Student: The target is a RidA family protein from Pseudomonadota. Its site consists of two helical stretches and adjoining loops, and the binder is a nanobody.

Target sequence: MSAKPPLSPARVVGNLVFTSGQLARGADGAIVAGGIEAQAKQVMANLAEVLADNGCTPADVVKVTAWLTDASYGAAFNAAYREVFGEPYPARSTVVSGLLAPDALIEVEAIALKP

Starting nanobody: QVQLQESGGGLVQAGGSLRLSCTASGRLSYFQVVGWFRQAPGKDREFVAAIKVASGSTDNAGSVKGRFTISRDNAKNTVYLQMNSLKPEDTAVYYCAASYGKTAGDSSYYQYWGQGTQVTVSS

Predicted starting complex, target first:
Amino acid sequence: MSAKPPLSPARVVGNLVFTSGQLARGADGAIVAGGIEAQAKQVMANLAEVLADNGCTPADVVKVTAWLTDASYGAAFNAAYREVFGEPYPARSTVVSGLLAPDALIEVEAIALKP
Amino acid sequence: QVQLQESGGGLVQAGGSLRLSCTASGRLSYFQVVGWFRQAPGKDREFVAAIKVASGSTDNAGSVKGRFTISRDNAKNTVYLQMNSLKPEDTAVYYCAASYGKTAGDSSYYQYWGQGTQVTVSS
């Protein structure tokens, strides 16, 4: 088991919850197989789990930032995103960027307001 | 980390009934959908029934409509599958699954799965 990275899954300041960026890690800690469609589903589930650990649902999210390694991944990201979020949608930034973890195609973070 | 645990499976004669339970280690209210899937030997896993946790609305596969009823008890963190008028064709391992997403009938949208409980319907 490798050393714990120097980050918190989330930090709470007042009633705001700031999550770390989520990668598509499955239960074994590895990036899931299946390309962007599988990774986007896993990233959104991991994000929802961190929110739940801090007393929030996706309905409490006000801002999302997403990094995709390729512009062509936008449609798959939006499909997974619509599965978890509904109207009114969070404000969102989505950009193309490299990611530090090997095999990762997507990273997503959120800011939520505790109810 | 959320864990799901099924119970209530067993051997039953055709025409009989069973009630399956699925208990979550965390709060059910954080999921949008909880569902039941089943897998018979040599077959693909198939959708059985799902419930939207907030509204209580349900969706059933055509093959079990009118015979199986899914319900939930949020206070007990438990989802139930009442199976009536059982047929030998219902023999399978039944899995409980939970999703933070909205889709009910597609197993690829469920990230959390129980270990399964065997249901065997004898003729």

How do they meet?

Tutor: Mostly through the binder's CDR3 loop, with help from CDR1. Numbering is sequential along each chain, not by an antibody scheme. All structures and changes in binding are computed predictions, unconfirmed by measurement. Each variant is compared with the reference, the best design so far.

Student: What does Gly101Lys + Gln111Thr do?

Tutor: The modelled interaction gets much weaker. In the reference's CDR3, Gly101 grazes target Glu83 and Gln111 rests against target Ala45. The variant has no reliable placement, so contacts cannot show which replacement is responsible.

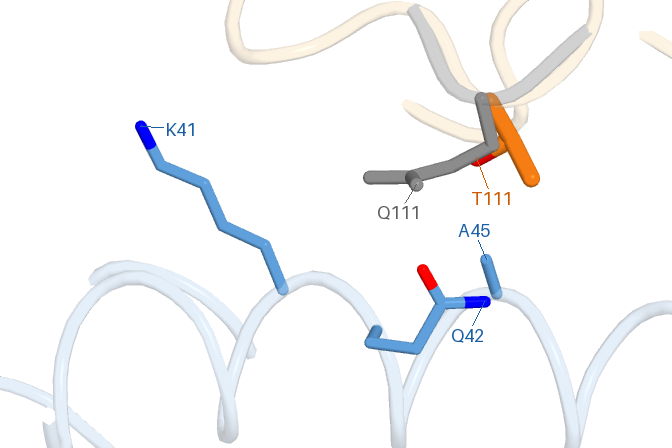
Gln111Thr overlaid on the reference pose near target Lys41, Gln42 and Ala45, with the old side chain gray, the new one orange and target residues blue. Here and below, any dashes link polar atoms that lie close in one sampled model; the discussion ignores those that don't recur across predictions.

Student: And Tyr109Ser + Tyr112Pro?

Tutor: Predicted binding falls sharply. These CDR3 tyrosines normally lie against the target, Tyr109 on Lys41 and Glu83, and Tyr112 on Glu49, with a hydrogen bond. No dependable pose emerges. Losing both rings may be costly, and proline could also distort the loop.

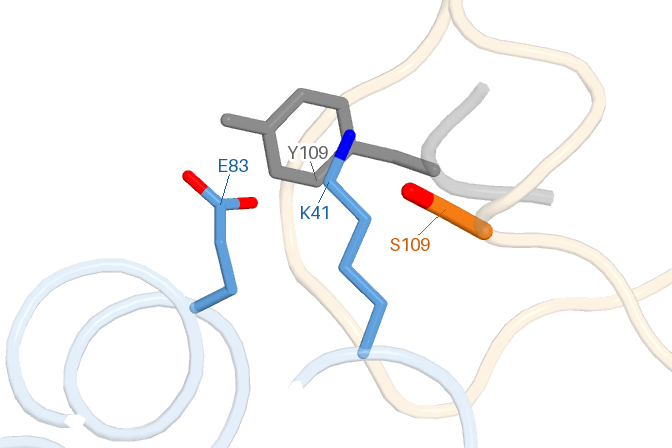
Tyr109Ser beside target Lys41 and Glu83.

Student: What about Ser108Ala + Tyr109Ile?

Tutor: It is also far weaker in the model, with no clear pose. Alanine lacks the hydroxyl Ser108 offers for hydrogen bonding to target Lys41, and branched isoleucine may substitute poorly for a flat ring.

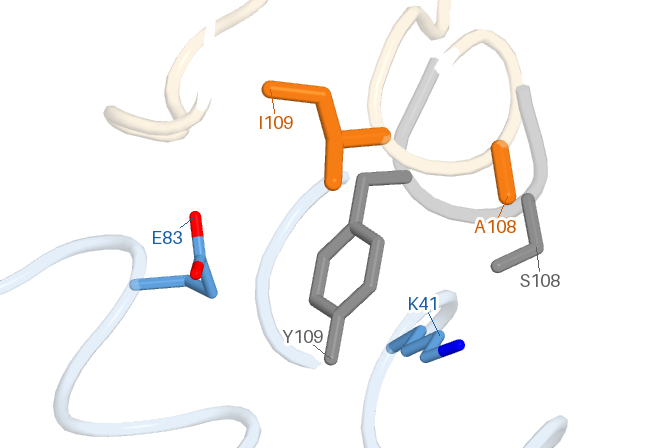
Ser108Ala and Tyr109Ile near target Lys41 and Glu83.

Student: How does Thr103His + Ser108Gln fare?

Tutor: The computed interaction weakens greatly. In the reference, CDR3's Thr103 hydrogen-bonds to target Glu83 through both backbone and side chain. Larger residues here and at 108 may upset short polar contacts, but the variant's placement is too uncertain to tell.

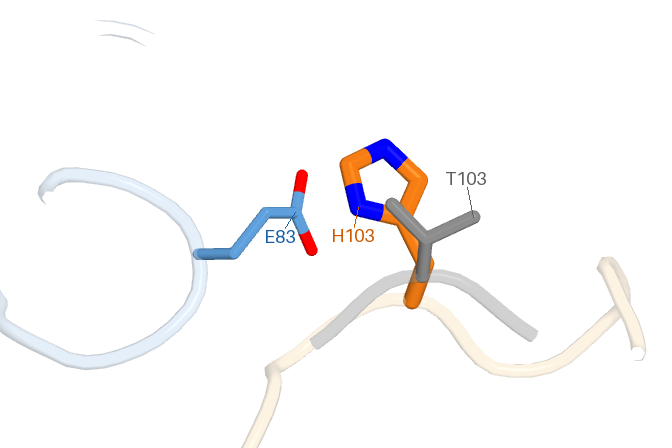
Thr103His beside target Glu83.

Student: What happens with Tyr30Arg?

Tutor: The modelled interaction gets stronger, and this becomes the reference. In CDR1, Tyr30 lies against target Ala52, Gly55, Cys56 and Thr57. Arginine keeps only the Ala52 contact but adds a salt bridge to target Asp53, which apparently outweighs the lost packing.

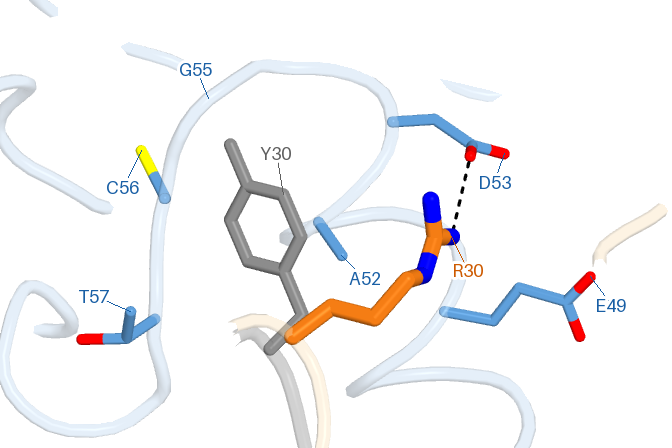
Tyr30Arg among target Glu49, Ala52, Asp53, Gly55, Cys56 and Thr57.

Student: And Tyr100Phe + Ser108Tyr?

Tutor: Predicted binding weakens. In CDR3, Tyr100 covers target Ala45, Ala48 and Glu49, whereas phenylalanine here misses Ala45. Tyr108 settles against target Lys41 with a backbone hydrogen bond, but binder Tyr109 loses that lysine, and binder Gln32 loses its bond to target Glu83. The neighboring tyrosines may compete for space.

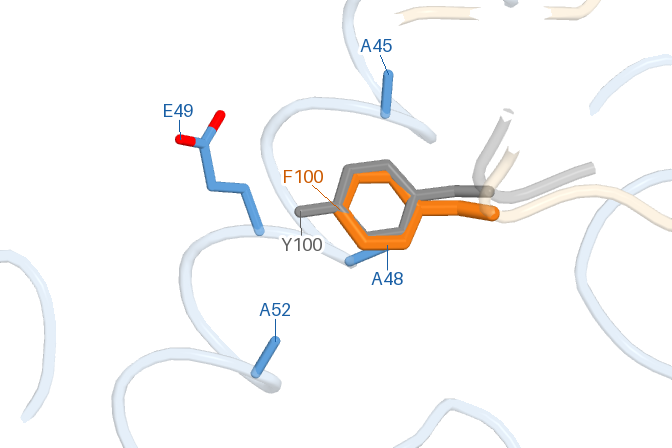
Tyr100Phe against target Ala45, Ala48, Glu49 and Ala52.

Student: What comes of Gln32His + Gly101Asn?

Tutor: A weaker modelled interaction. CDR1's Gln32 hydrogen-bonds to the target backbone at Glu83 and Val84, while histidine finds no lasting contact. Asn101 gains packing against Glu83, seemingly too little to compensate.

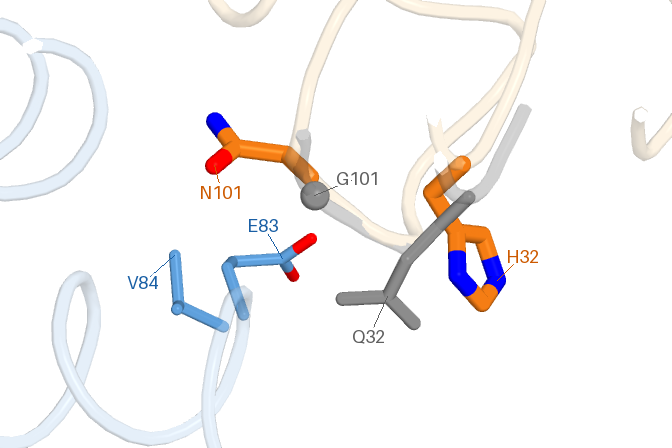
Gln32His and Gly101Asn near target Glu83 and Val84.

Student: What about Tyr100Met + Gly101Asp?

Tutor: Computed binding drops steeply, and no trustworthy pose remains. The ring covering the target helix is gone, and aspartate would put negative charge near target Glu83. Either could contribute.

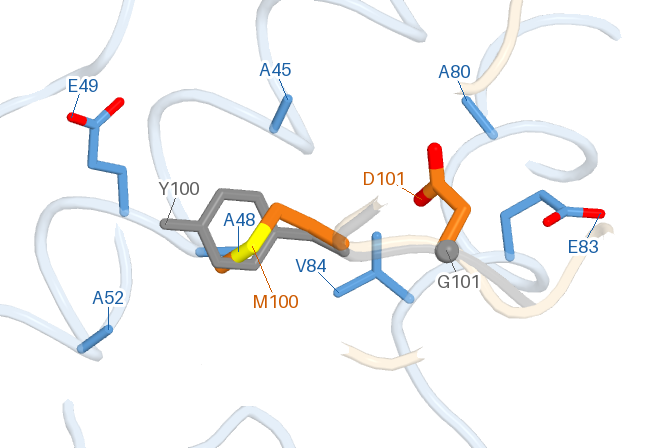
Tyr100Met and Gly101Asp overlaid on the reference pose, with target Ala45, Ala48, Glu49, Ala52, Ala80, Glu83 and Val84.

Student: And Tyr100Gln + Ser108Asp?

Tutor: The predicted interaction is much weaker, again without a settled pose. Aspartate might seem a natural partner for target Lys41, but polar glutamine is probably a poor cover for the target alanines beneath Tyr100. Their effects cannot be separated.

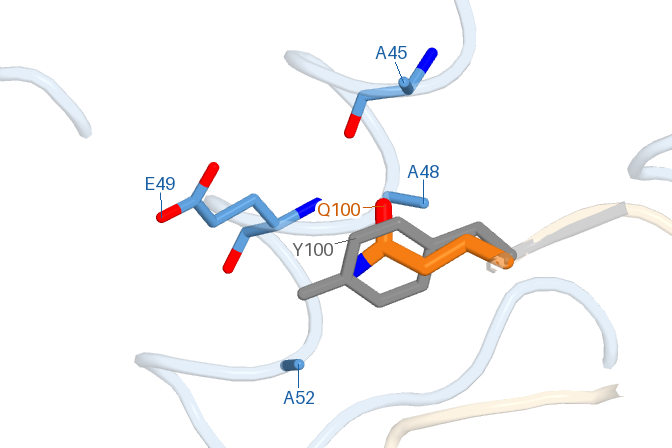
Tyr100Gln overlaid on the reference pose, with target Ala45, Ala48, Glu49 and Ala52.

Student: How does Arg30Pro + Gly101Asn compare?

Tutor: It weakens modelled binding greatly. Proline still touches target Ala52 but gives up the Asp53 salt bridge, and may constrain CDR1 unfavorably. Asn101 again meets target Glu83, though its own effect remains unknown.

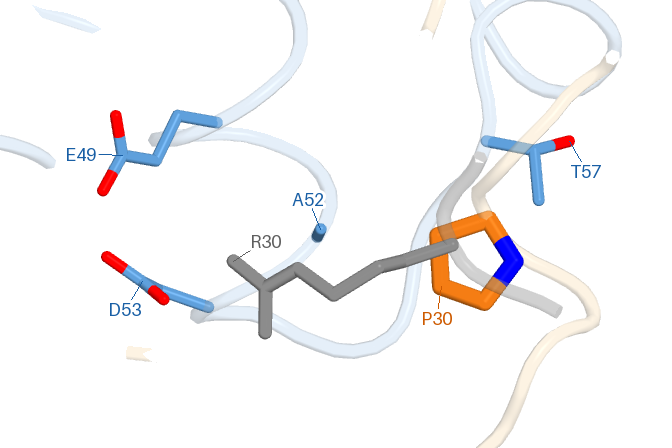
Arg30Pro near target Glu49, Ala52, Asp53 and Thr57.

Student: What does Arg30Tyr + Gly101Phe do?

Tutor: Predicted binding strengthens, making this the reference. Tyr30 trades the salt bridge for its original packing. Where glycine only brushes target Glu83, Phe101 reaches Lys41, Met44, Ala45, Glu83 and Val84, although binder Gln32 loses its bond to Val84.

This design differs from the start only by Gly101Phe, so phenylalanine earns the credit. Its ring probably buries nonpolar surface between the two helical stretches.

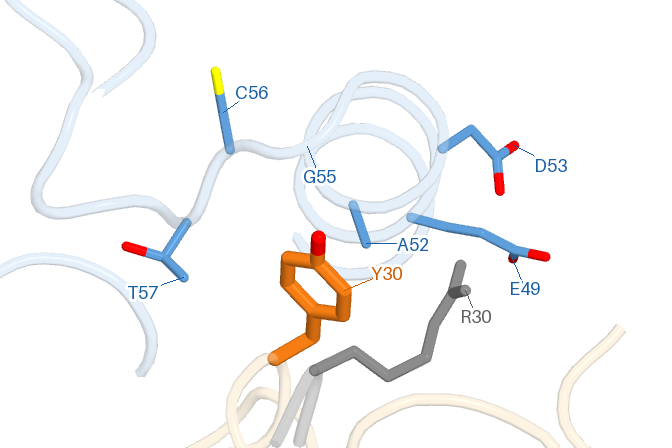
Arg30Tyr among target Glu49, Ala52, Asp53, Gly55, Cys56 and Thr57.

Student: And Lys102His + Tyr109Ile?

Tutor: The modelled interaction becomes far weaker. CDR3's Lys102 hydrogen-bonds to the target backbone at Arg82 and Phe85, while its own backbone bonds to Glu83. Histidine loses only the Phe85 bond. Ile109 scarcely reaches target Lys41 and leaves Glu83. Both variants containing Ile109 fare very poorly, which suggests the ring matters without isolating it.

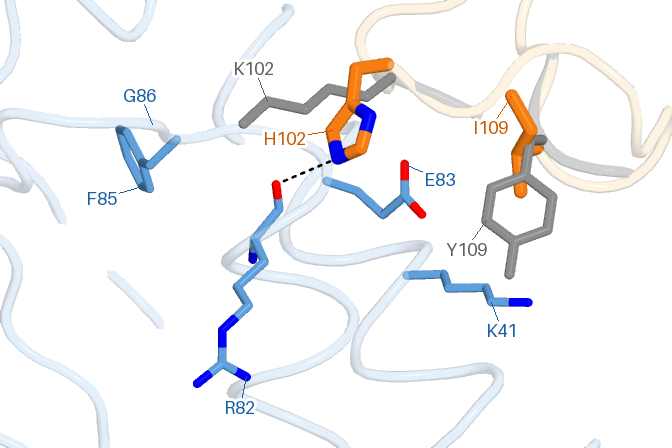
Lys102His and Tyr109Ile with target Lys41, Arg82, Glu83, Phe85 and Gly86.

Student: What about Lys102Gln + Ser108Trp?

Tutor: Computed binding declines. Gln102 keeps the contacts with target Arg82 and Glu83 but not Phe85. Ser108 only skims target Lys41 in this reference; tryptophan lies against it and adds a backbone hydrogen bond. As with Tyr108, however, binder Tyr109 loses that lysine.

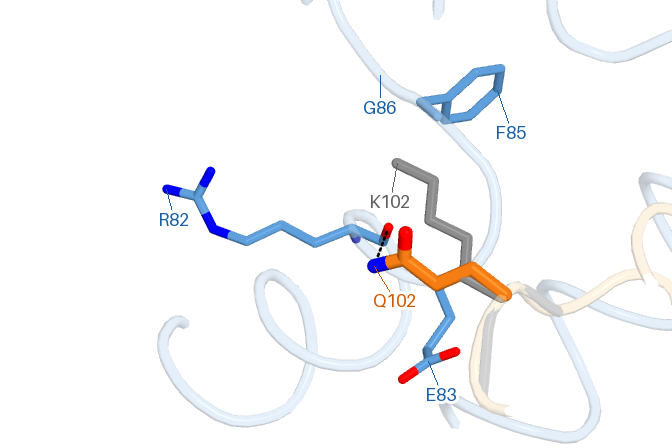
Lys102Gln beside target Arg82, Glu83, Phe85 and Gly86.

Student: And Lys102Leu alone?

Tutor: That weakens the predicted interaction. Leucine preserves the contacts with target Glu83 but cannot hydrogen-bond to Arg82 or Phe85 with its side chain. Lysine's charged tip probably suits the backbone carbonyls exposed at the end of this helix.

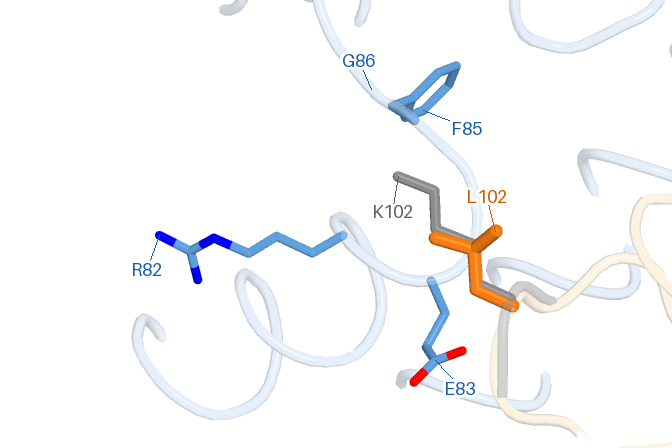
Lys102Leu beside target Arg82, Glu83, Phe85 and Gly86.

Student: What happens with Tyr100Phe + Tyr112Phe?

Tutor: Modelled binding is essentially unchanged, so the reference stays. Phe100 covers target Ala48 and Glu49, as tyrosine does here, and adds Ala45. Phe112 loses the hydrogen bond to Glu49 and hardly touches it. Neither hydroxyl seems essential, though opposing effects could cancel.

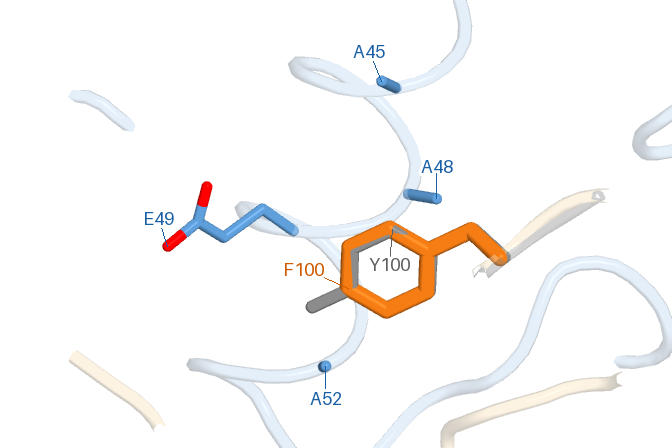
Tyr100Phe against target Ala45, Ala48, Glu49 and Ala52.

Student: How does Tyr30Arg + Gly105Arg fare?

Tutor: The computed interaction gets stronger, and both replacements enter the reference. Arg30 again exchanges packing on target Gly55, Cys56 and Thr57 for the Asp53 salt bridge. CDR3 position 105 makes no persistent target contact before or after. The earlier Tyr30Arg result points to Arg30, though an indirect contribution from Arg105 is possible.

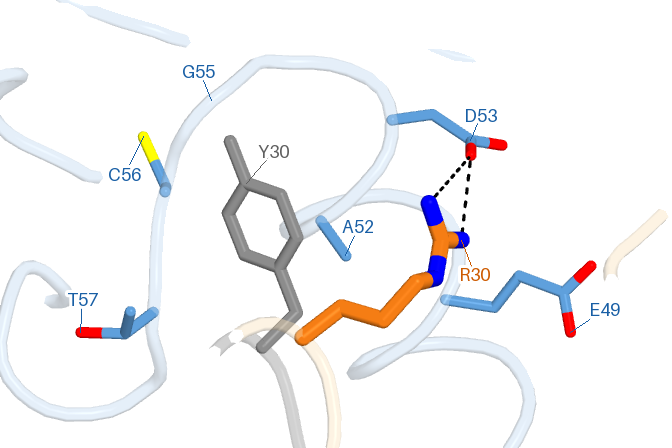
Tyr30Arg among target Glu49, Ala52, Asp53, Gly55, Cys56 and Thr57.

Student: And Tyr100Trp + Tyr109Asn?

Tutor: Binding is predicted to weaken. Trp100 keeps tyrosine's contacts and extends to target Ala52, while Asn109 swaps packing against target Lys41 and Glu83 for a hydrogen bond to Lys41. The lost ring may cost more than the larger one offers.

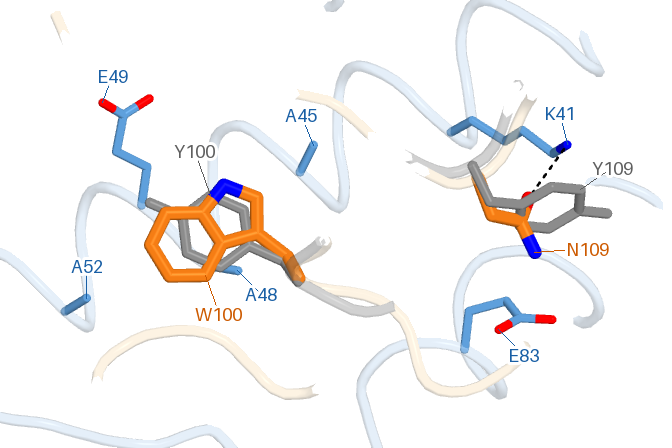
Tyr100Trp and Tyr109Asn with target Lys41, Ala45, Ala48, Glu49, Ala52 and Glu83.

Student: What does Tyr100Asn do?

Tutor: It makes the modelled interaction much weaker. Asparagine retains target Ala48 but loses Ala45 and Glu49. Binder Gln32 and Lys102 also each lose a hydrogen bond to target Glu83, suggesting that the ring both covers the helix and steadies the surrounding interface.

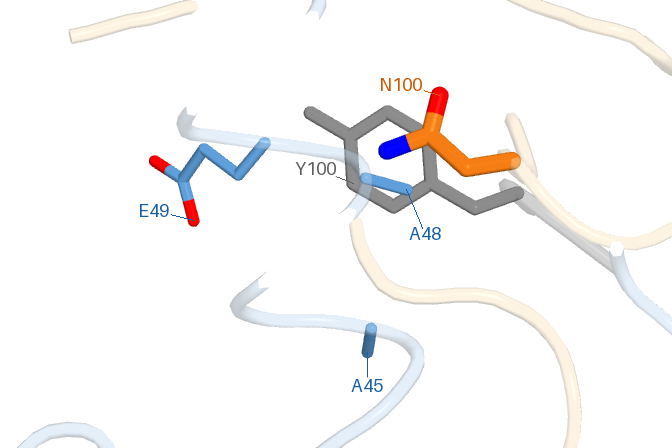
Tyr100Asn against target Ala45, Ala48 and Glu49.

Student: Which design is best overall?

Tutor: The one carrying Tyr30Arg + Gly101Phe + Gly105Arg. Its predicted interaction is far stronger than the starting design's, and its interface is modelled with confidence.

Final nanobody: QVQLQESGGGLVQAGGSLRLSCTASGRLSRFQVVGWFRQAPGKDREFVAAIKVASGSTDNAGSVKGRFTISRDNAKNTVYLQMNSLKPEDTAVYYCAASYFKTARDSSYYQYWGQGTQVTVSS

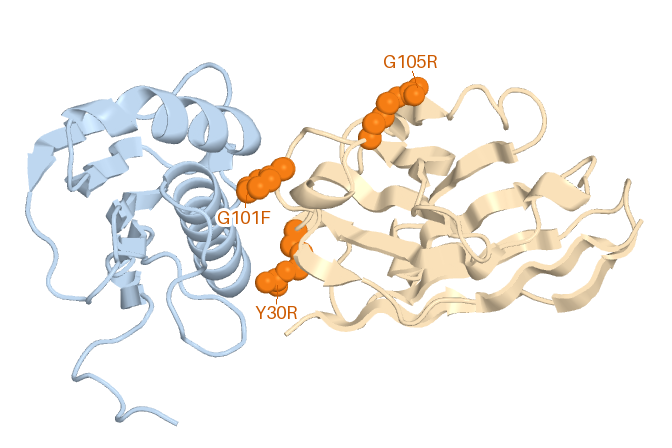
The whole final complex, with the target pale blue, the binder pale orange and the side chains that differ from the start as orange spheres.

Student: So what does this target want from a binder?

Tutor: The predictions favor an aromatic core in CDR3: Phe101 between the helical stretches, tyrosine or phenylalanine at 100 over target Ala45, Ala48 and Glu49, and probably Tyr109 against target Lys41 and Glu83. Around that core, they favor positive side chains with specific partners, Arg30 for target Asp53 and Lys102 for the target backbone near Phe85. Gln32 and Thr103 hydrogen-bond to target Glu83 and seem worth keeping, though that evidence comes from paired replacements.

They disfavor a small polar residue at 100 and the loss of lysine at 102. Less certainly, they argue against removing the ring at 109, crowding it with a bulky residue at 108, placing charge at 101, or introducing proline at 30 or 112.